Researcher: The binder covers a mostly helical surface of an SMI1/KNR4 family protein from Treponema, where aromatic and aliphatic side chains lie among acidic ones.

The target sequence is: MKRIYIDCIKHFHNRQRPNKILKDTVTSYYIEQGLSLPEGYHELIYDYSKIDINTVDDDMLACMYWDCPILSDEFICYCLPRFLIKVLEDGSDYCLFIRLNEFNFEELSYNDCNILLRLIKEMSVDEELIIENKGN

The starting minibinder is: SREALLRYFEVFKQFFLDPEIEQRVLDAIEVGDYDEAKRQIEAAIELAKSKGDKESTRRLETLHFIVASVKQEEKQ

Structure prediction before any mutation:
């Protein structure tokens, strides 16, 4: 049961921090309407562009967790080992679970897609939720 | 989708400072009036800003984006 969490941690461990922090859809939403990004999102980009996921403290990790809906797929994968370690310790993963179901699976490698779908299936049993993957 | 939006709402509702605004957002989502849901979240954001609550402001701005991203597909 928890084996897939451990496998996923190992699979995504030590990835390089991506340059893209926010989802493309977030920035395009504001740009297309001629709007500025919210002040908090400017702070988020500044803070997250220079972190090392292996050394962030619990407060920063919690912030990244709540920011999941606006973070890029690449940034979520970068954070995922630390997120999953926290889930194994504390057992709370609902925001992350919703976000993982929003991945653009068509652009993932086969191995990334396969392990993420297995993770989502395990999480859905734990949350008693069944969410169909986009693009399956 | 509306279901995914309602799940996010359940997670983020703790950041509303005014329960009347929170209820209006929920009511709007349930009937598919996403423009009204966005307007009410904007009011909640302004309240959080007026109190200097940066965490609630940021979380509510994220919920605002989530509602905005639930678009034409739900209107079909």
């Amino acid at each position: 049961m928890k084996r897939i969490y451990i496998d996923c941690i190992k699979h995504f461990h030590n990835r390089q921090r991506p340059n893209k922090i926010l989802k493309d859809t977030v920035t395009s939403y504001y740009i297309e309407q001629g709007l500025s990004l919210p002040e908090g999102y400017h702070e988020l980009i500044y803070d997250y562009s220079k972190i090392d996921i292996n050394t962030v403290d619990d407060d920063m990790l919690a912030c990244m967790y709540w920011d999941c809906p606006i973070l890029s797929d690449e940034f979520i994968c970068y954070c995922l080992p630390r997120f999953l370690i926290k889930v194994l310790e504390d057992g709370s993963d609902y925001c992350l679970f919703i976000r993982l179901n929003e991945f653009n699976f068509e652009e993932l490698s086969y191995n990334d897609c396969n392990i993420l779908l297995r993770l989502i299936k395990e999480m859905s049993v734990d949350e008693e939720l069944i969410i169909e993957n986009k693009g399956n | 989708s509306r279901e995914a939006l309602l799940r996010y709402f359940e997670v983020f509702k703790q950041f509303f400072l005014d329960p009347e605004i929170e209820q209006r957002v929920l009511d709007a989502i349930e009937v598919g009036d996403y423009d009204e849901a966005k307007r009410q979240i904007e009011a909640a954001i302004e309240l959080a800003k007026s109190k200097g609550d940066k965490e609630s402001t940021r979380r509510l701005e994220t919920l605002h984006f989530i509602v905005a991203s639930v678009k034409q597909e739900e209107k079909q």

How do they meet?

Modeller: The binder's first helix lies against the target's Trp66, Pro69, Tyr94 and Ile98, while its fourth runs past the target's Tyr29, Tyr41, Asp67 and Ile70. These structures and all the outcomes are computed, not measured, and may be mistaken.

Researcher: The first round changes the binder with Y8H in the first helix and R58N in the fourth. What happens?

Modeller: The pair is expected to reduce affinity greatly. Binder Tyr8 lies against the target's Pro69, Ile98 and Glu102, hydrogen bonding to the glutamate, whereas histidine keeps only Ile98. Binder Asn58 also loses arginine's salt bridge to target Asp67. Either loss could matter.

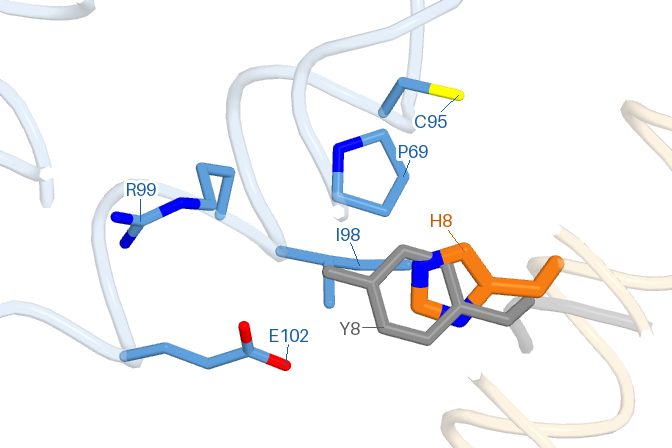
Y8H is shown near target Pro69, Ile98 and Glu102, with the old side chain gray, the new one orange and target residues blue. Dashes in these pictures mark polar contacts in a single prediction; the discussion ignores those that don't recur across predictions.

Researcher: What about T62K, in the fourth helix?

Modeller: It ranks far lower. Lysine gains a salt bridge to target Asp67 but gives up threonine's hydrogen bonds to target Tyr41, and binder Arg58 loses hold of the target's Gly40 and Leu44. The long side chain probably crowds a spot that suits a short one.

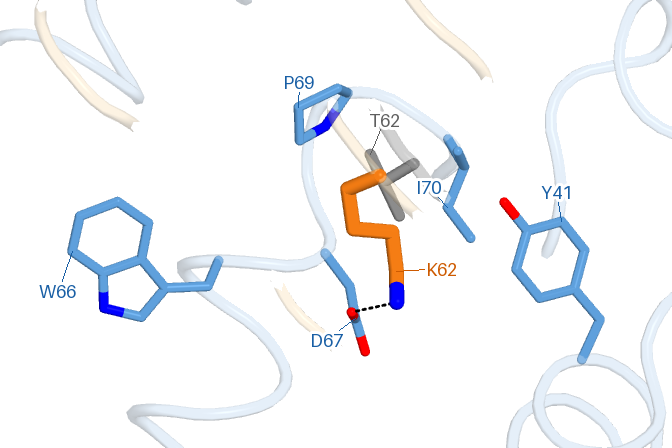
T62K is shown with target Tyr41, Asp67 and Ile70.

Researcher: And I66D, one turn along?

Modeller: That is predicted to impair binding severely. Isoleucine rests against target Pro69, which aspartate only grazes, and binder Thr62 loses its hydrogen bonds to target Tyr41. A charge is likely costly beside proline's nonpolar ring.

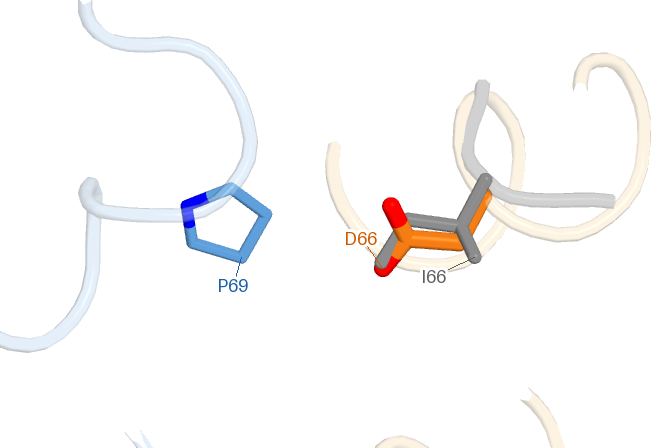
I66D is shown beside target Pro69.

Researcher: How does R58Y fare?

Modeller: It is expected to hurt. Tyrosine touches the target's Gly40 and Tyr41, but trades the salt bridge to Asp67 for a hydrogen bond and loses Leu44. The large, rigid ring may fit less well than flexible arginine.

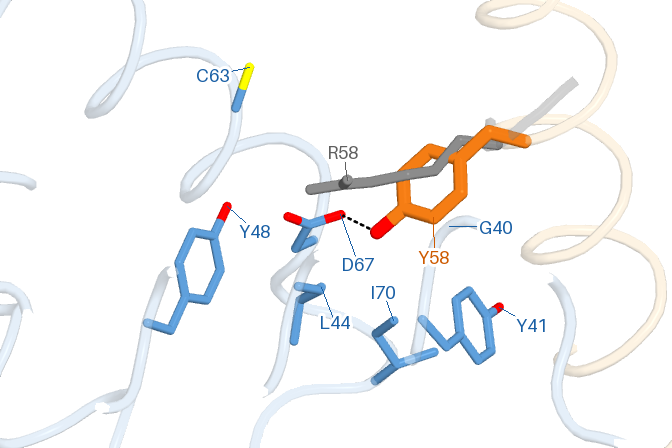
R58Y is shown among target Gly40, Tyr41, Leu44 and Asp67.

Researcher: Next come F12K in the first helix and F65L in the fourth.

Modeller: Together they rank about level with the best design so far, so neither is kept. The binder shifts: its Lys12 retains target Trp66 but not Pro69, and its Leu65 exchanges the target's Thr25 and Tyr29 for Tyr30 and Tyr41. New nonpolar contacts may offset the losses, which include binder Tyr8's hydrogen bond to target Glu102.

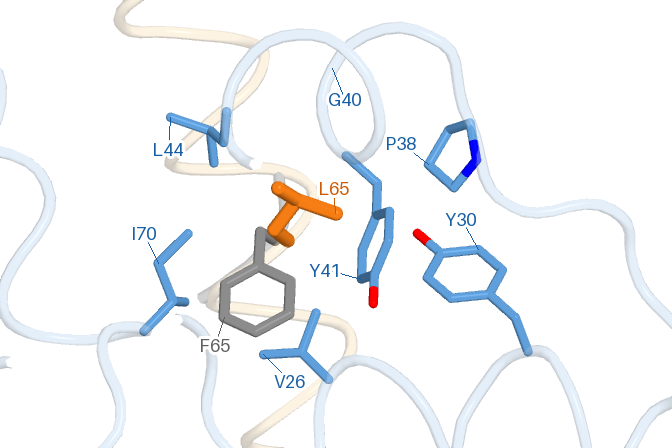
F65L is shown near target Val26, Tyr30, Tyr41 and Ile70, with the old binder laid onto the new pose.

Researcher: What do Y8G and E10D do in the first helix?

Modeller: They make the design much less likely to bind, by the model. Glycine removes the ring that meets the target's Pro69, Ile98 and Glu102, and it may loosen the helix. Binder position 10 has no lasting target contact either way, so I suspect Y8G, though it isn't isolated.

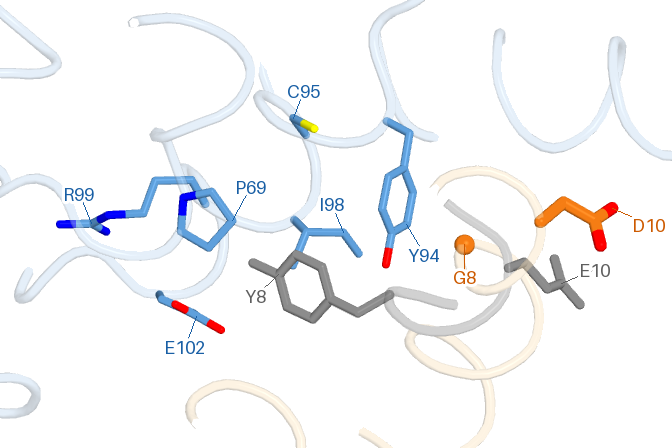
Y8G and E10D are shown with target Pro69, Tyr94, Ile98 and Glu102.

Researcher: And E10I with R58Q?

Modeller: The ranking hardly moves. Binder Ile10 stays clear of the target, while Gln58 lies against the target's Gly40 and Tyr41 without a salt bridge. Binder Thr62 also loses its hydrogen bonds to Tyr41, so those bonds and the bridge both look dispensable here.

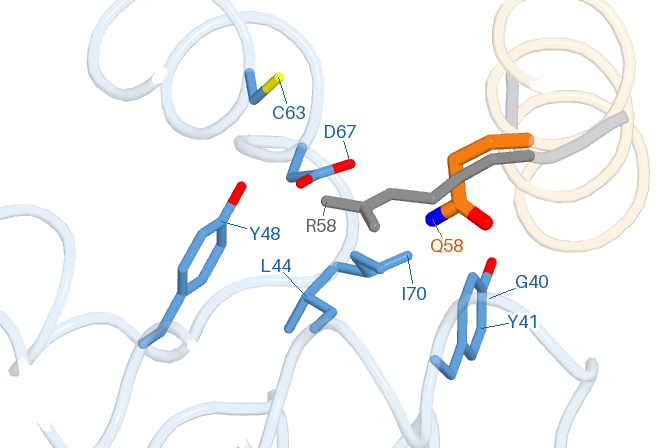
R58Q is shown near target Gly40, Tyr41 and Asp67.

Researcher: What does R58H do alone?

Modeller: Predicted affinity is essentially unchanged. Histidine touches the target's Gly40 and Tyr41 and hydrogen bonds to Asp67, much as tyrosine does. The contacts don't explain why it fares better, though its smaller ring might.

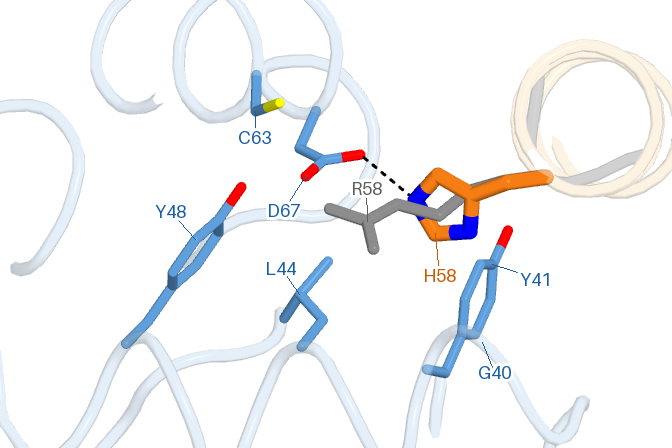
R58H is shown with target Gly40, Tyr41 and Asp67.

Researcher: How about R7K, in the first helix?

Modeller: It is expected neither to help nor to hurt, and the starting design remains the best so far. Both side chains lie along the target's Tyr94 and Ile98, presumably through their similar hydrocarbon stems.

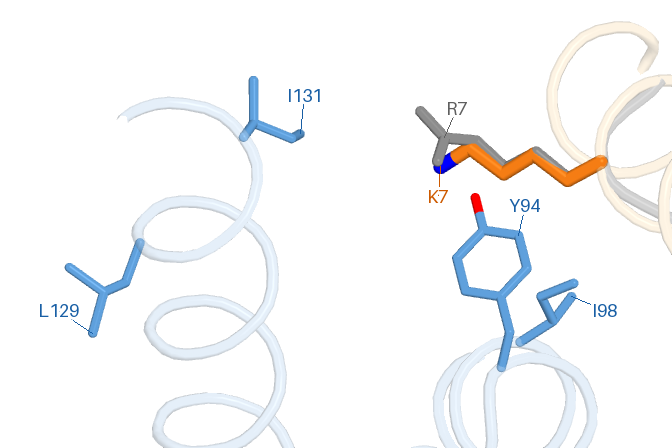
R7K is shown beside target Tyr94 and Ile98.

Researcher: The next round pairs F12I with R59E, in the fourth helix.

Modeller: This design ranks lower. Binder Ile12 loses phenylalanine's contacts with the target's Trp66 and Pro69. Binder Arg59 touches Trp66 and pairs with target Asp67, whereas glutamate brings a like charge close to that aspartate. Lost packing and repulsion could both contribute.

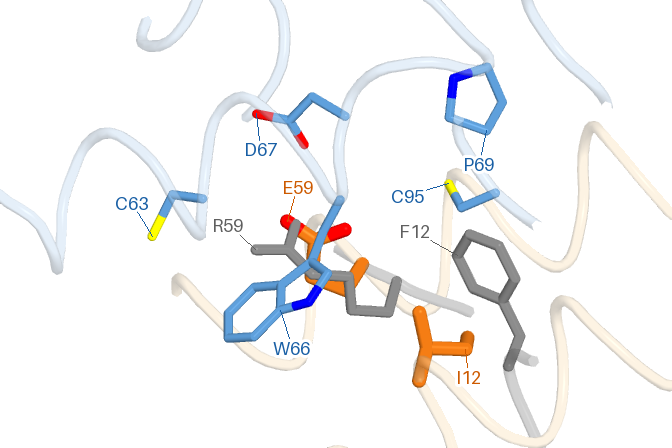
R59E and F12I are shown near target Trp66, Asp67 and Pro69.

Researcher: What about V11S, in the first helix, with R58W?

Modeller: A large drop in affinity is predicted. Binder Val11 nestles among the target's Trp66, Tyr94 and Cys95, but small, polar serine keeps only Trp66. Binder Trp58 touches target Leu44 and hydrogen bonds to Asp67, yet loses Gly40. Its bulk may share the blame.

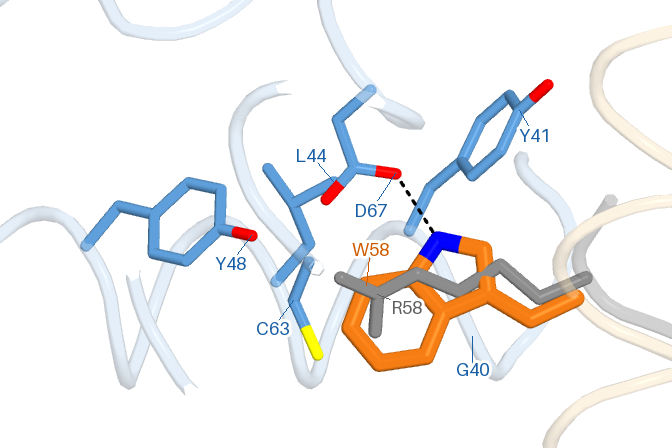
R58W is shown among target Gly40, Leu44 and Asp67.

Researcher: And I66M?

Modeller: It is predicted to improve binding and is carried forward as the best design so far. Methionine meets target Pro69 just as isoleucine does, and binder Tyr8 gains a hydrogen bond to the backbone of target Arg99. An unbranched, nonpolar side chain may let the helices settle more comfortably.

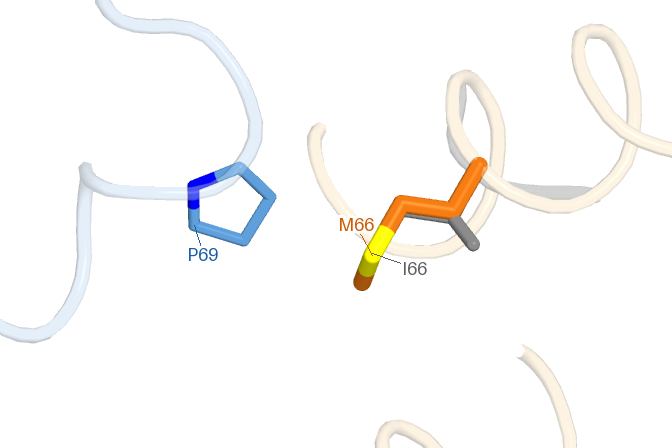
I66M is shown next to target Pro69.

Researcher: On that design, what do Y8F and T62A do?

Modeller: They are expected to hurt badly. Binder Phe8 keeps the target's Pro69 and Ile98 but lacks the hydroxyl for hydrogen bonding, and the bonds to Arg99 and Glu102 disappear. Binder Ala62 merely brushes the target's Tyr41 and Ile70. With both hydroxyls removed together, I can't divide the cost.

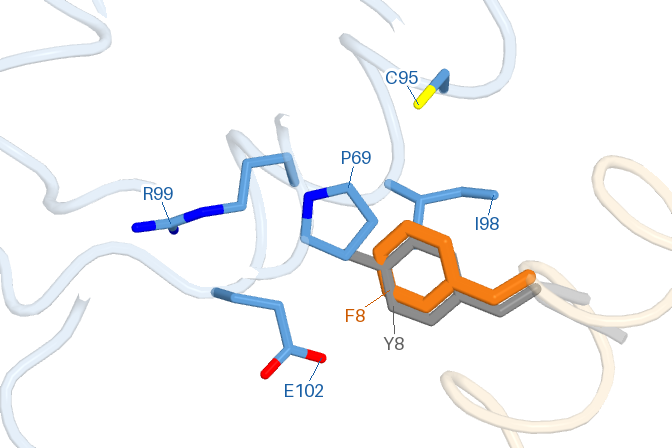
Y8F is shown with target Pro69, Ile98, Arg99 and Glu102.

Researcher: How does Y8T with F65I compare?

Modeller: It ranks below the best design so far. Binder Thr8 scarcely reaches the target's Tyr94 and Ile98 and loses tyrosine's hydrogen bonds. Binder Ile65 still finds partners in the target's Val26, Tyr29, Tyr30 and Tyr41, so position 8 seems the likelier cause.

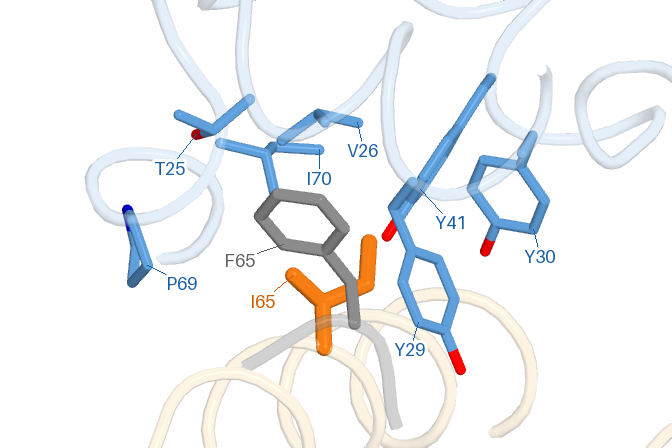
F65I is shown among target Val26, Tyr29, Tyr30 and Tyr41.

Researcher: What about F15Y, in the first helix?

Modeller: The design becomes less likely to bind, by the model. Either ring lies against target Trp66, while farther away binder Glu61 loses a backbone hydrogen bond to target Tyr41. The local contacts offer no clear explanation.

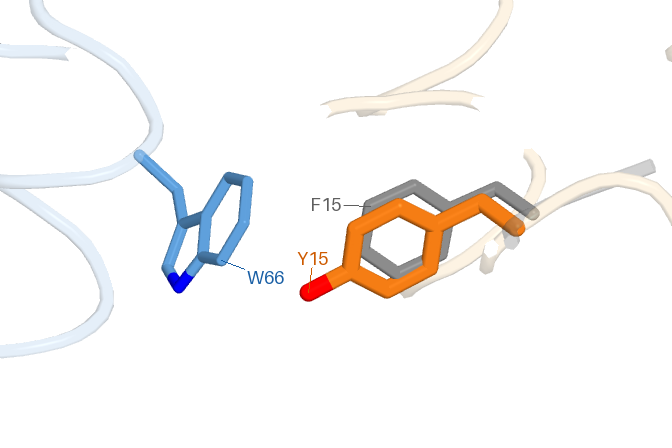
F15Y is shown beside target Trp66.

Researcher: Now F65M and K71Y, both in the fourth helix.

Modeller: The pair is expected to enhance affinity and joins I66M in the best design so far. Binder Met65 leaves the target's Thr25, Val26 and Tyr29 for Tyr30, Pro38 and Tyr41, keeping Ile70. Binder Tyr71 rests against target Tyr29, where lysine has no steady contact. Binder Thr62 gains a hydrogen bond to target Asp67 as Arg59 loses its salt bridge there. The substitutions may complement each other, with the new ring covering what methionine vacates, but neither is tested alone.

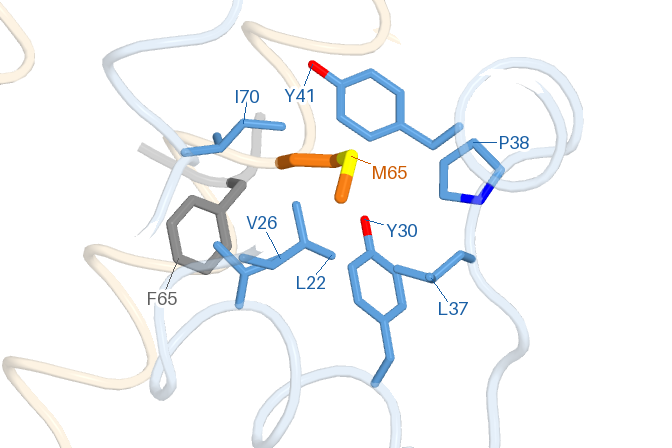
F65M is shown near target Tyr30, Pro38, Tyr41 and Ile70.

Researcher: What does S69D do in that helix?

Modeller: It leaves predicted binding about the same and isn't kept. Aspartate preserves serine's hydrogen bond to target Thr25, touches Val26 and adds a salt bridge to Lys23. The cost of shedding water from those charges may cancel the gain.

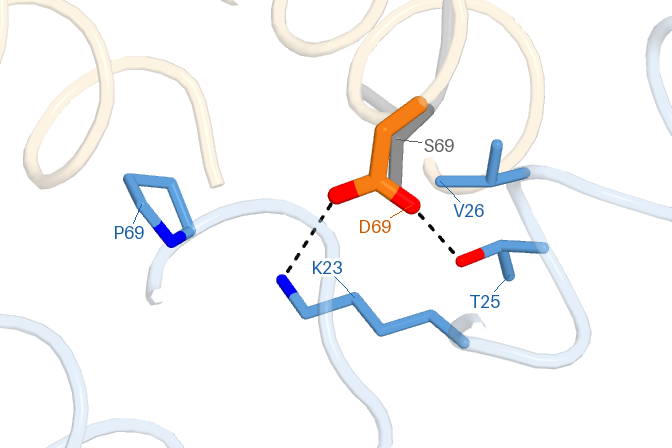
S69D is shown with target Lys23, Thr25 and Val26.

Researcher: And A4G, early in the first helix, with R59S?

Modeller: That combination is predicted to impair binding. Binder Ala4 only skims the target's Ile98 and Glu102, so glycine forfeits little contact but may weaken the helix. Binder Ser59 no longer reaches target Trp66, which could matter too.

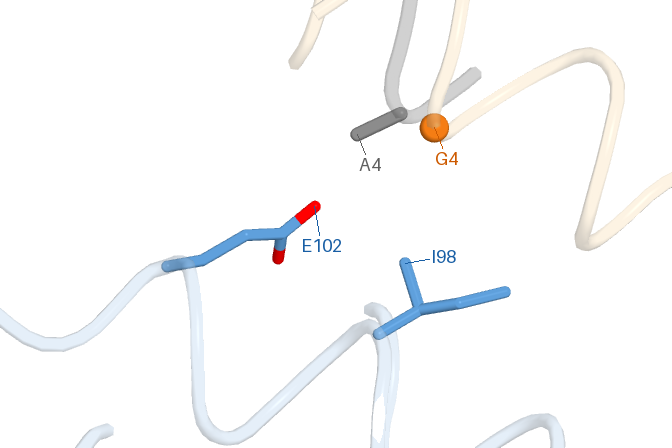
A4G is shown near target Ile98 and Glu102.

Researcher: What happens with Y8E and S69Y?

Modeller: They rank far lower. Binder Glu8 keeps only target Ile98, losing the ring's other contacts and hydrogen bonds, and an acid probably suits the neighbourhood of target Glu102 poorly. Binder Tyr69 still hydrogen bonds to target Thr25, but binder Gln72 and Lys75 lose their links to target Ser28 and Glu32, respectively. Either substitution could be responsible.

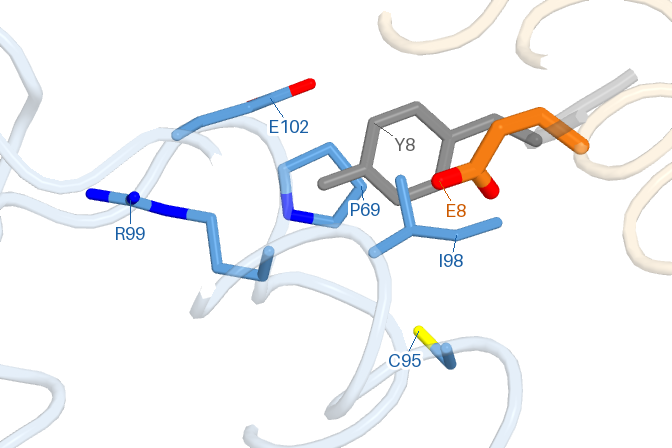
Y8E is shown with target Pro69, Ile98 and Glu102.

Researcher: Which design comes out best overall?

Modeller: The one carrying F65M, I66M and K71Y. It ranks far higher than the start, and its interface is predicted with confidence.

Its sequence is: SREALLRYFEVFKQFFLDPEIEQRVLDAIEVGDYDEAKRQIEAAIELAKSKGDKESTRRLETLHMMVASVYQEEKQ

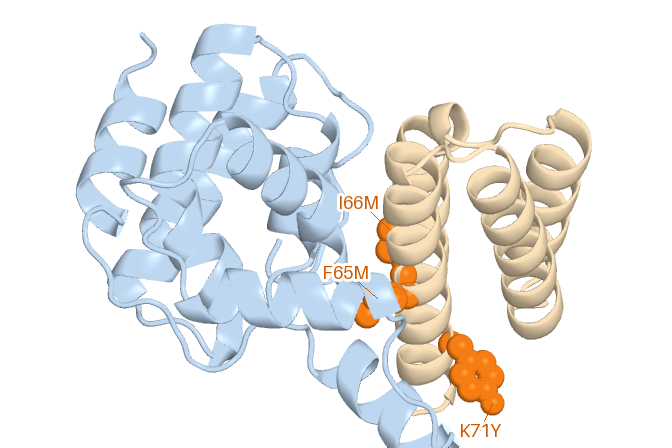
The final complex is shown with the target pale blue, the binder pale orange and the side chains that differ from the start as orange spheres.

Researcher: So what does this target want from a binder?

Modeller: In the binder's first helix, the predictions favor Tyr8, whose ring covers the target's Pro69 and Ile98 and which hydrogen bonds to Arg99 and Glu102. Every design replacing it ranks lower, though each carries another substitution. They also favor nonpolar Val11 and Phe15 against target Trp66, with Phe12 alongside.

In the fourth helix, they favor small, polar Thr62, flexible, nonpolar methionines at 65 and 66 around the target's Tyr41, Pro69 and Ile70, and, paired with Met65, a tyrosine at 71 against target Tyr29. Binder position 58 accepts arginine or histidine, and apparently glutamine.

The predictions argue against lysine at binder position 62, aspartate at 66, tyrosine at 15 and large aromatics at 58. With less certainty, they also disfavor an acid at 59 and glycine in the first helix. Added salt bridges bring no predicted gain here, whereas the higher-ranking designs refine the nonpolar fit.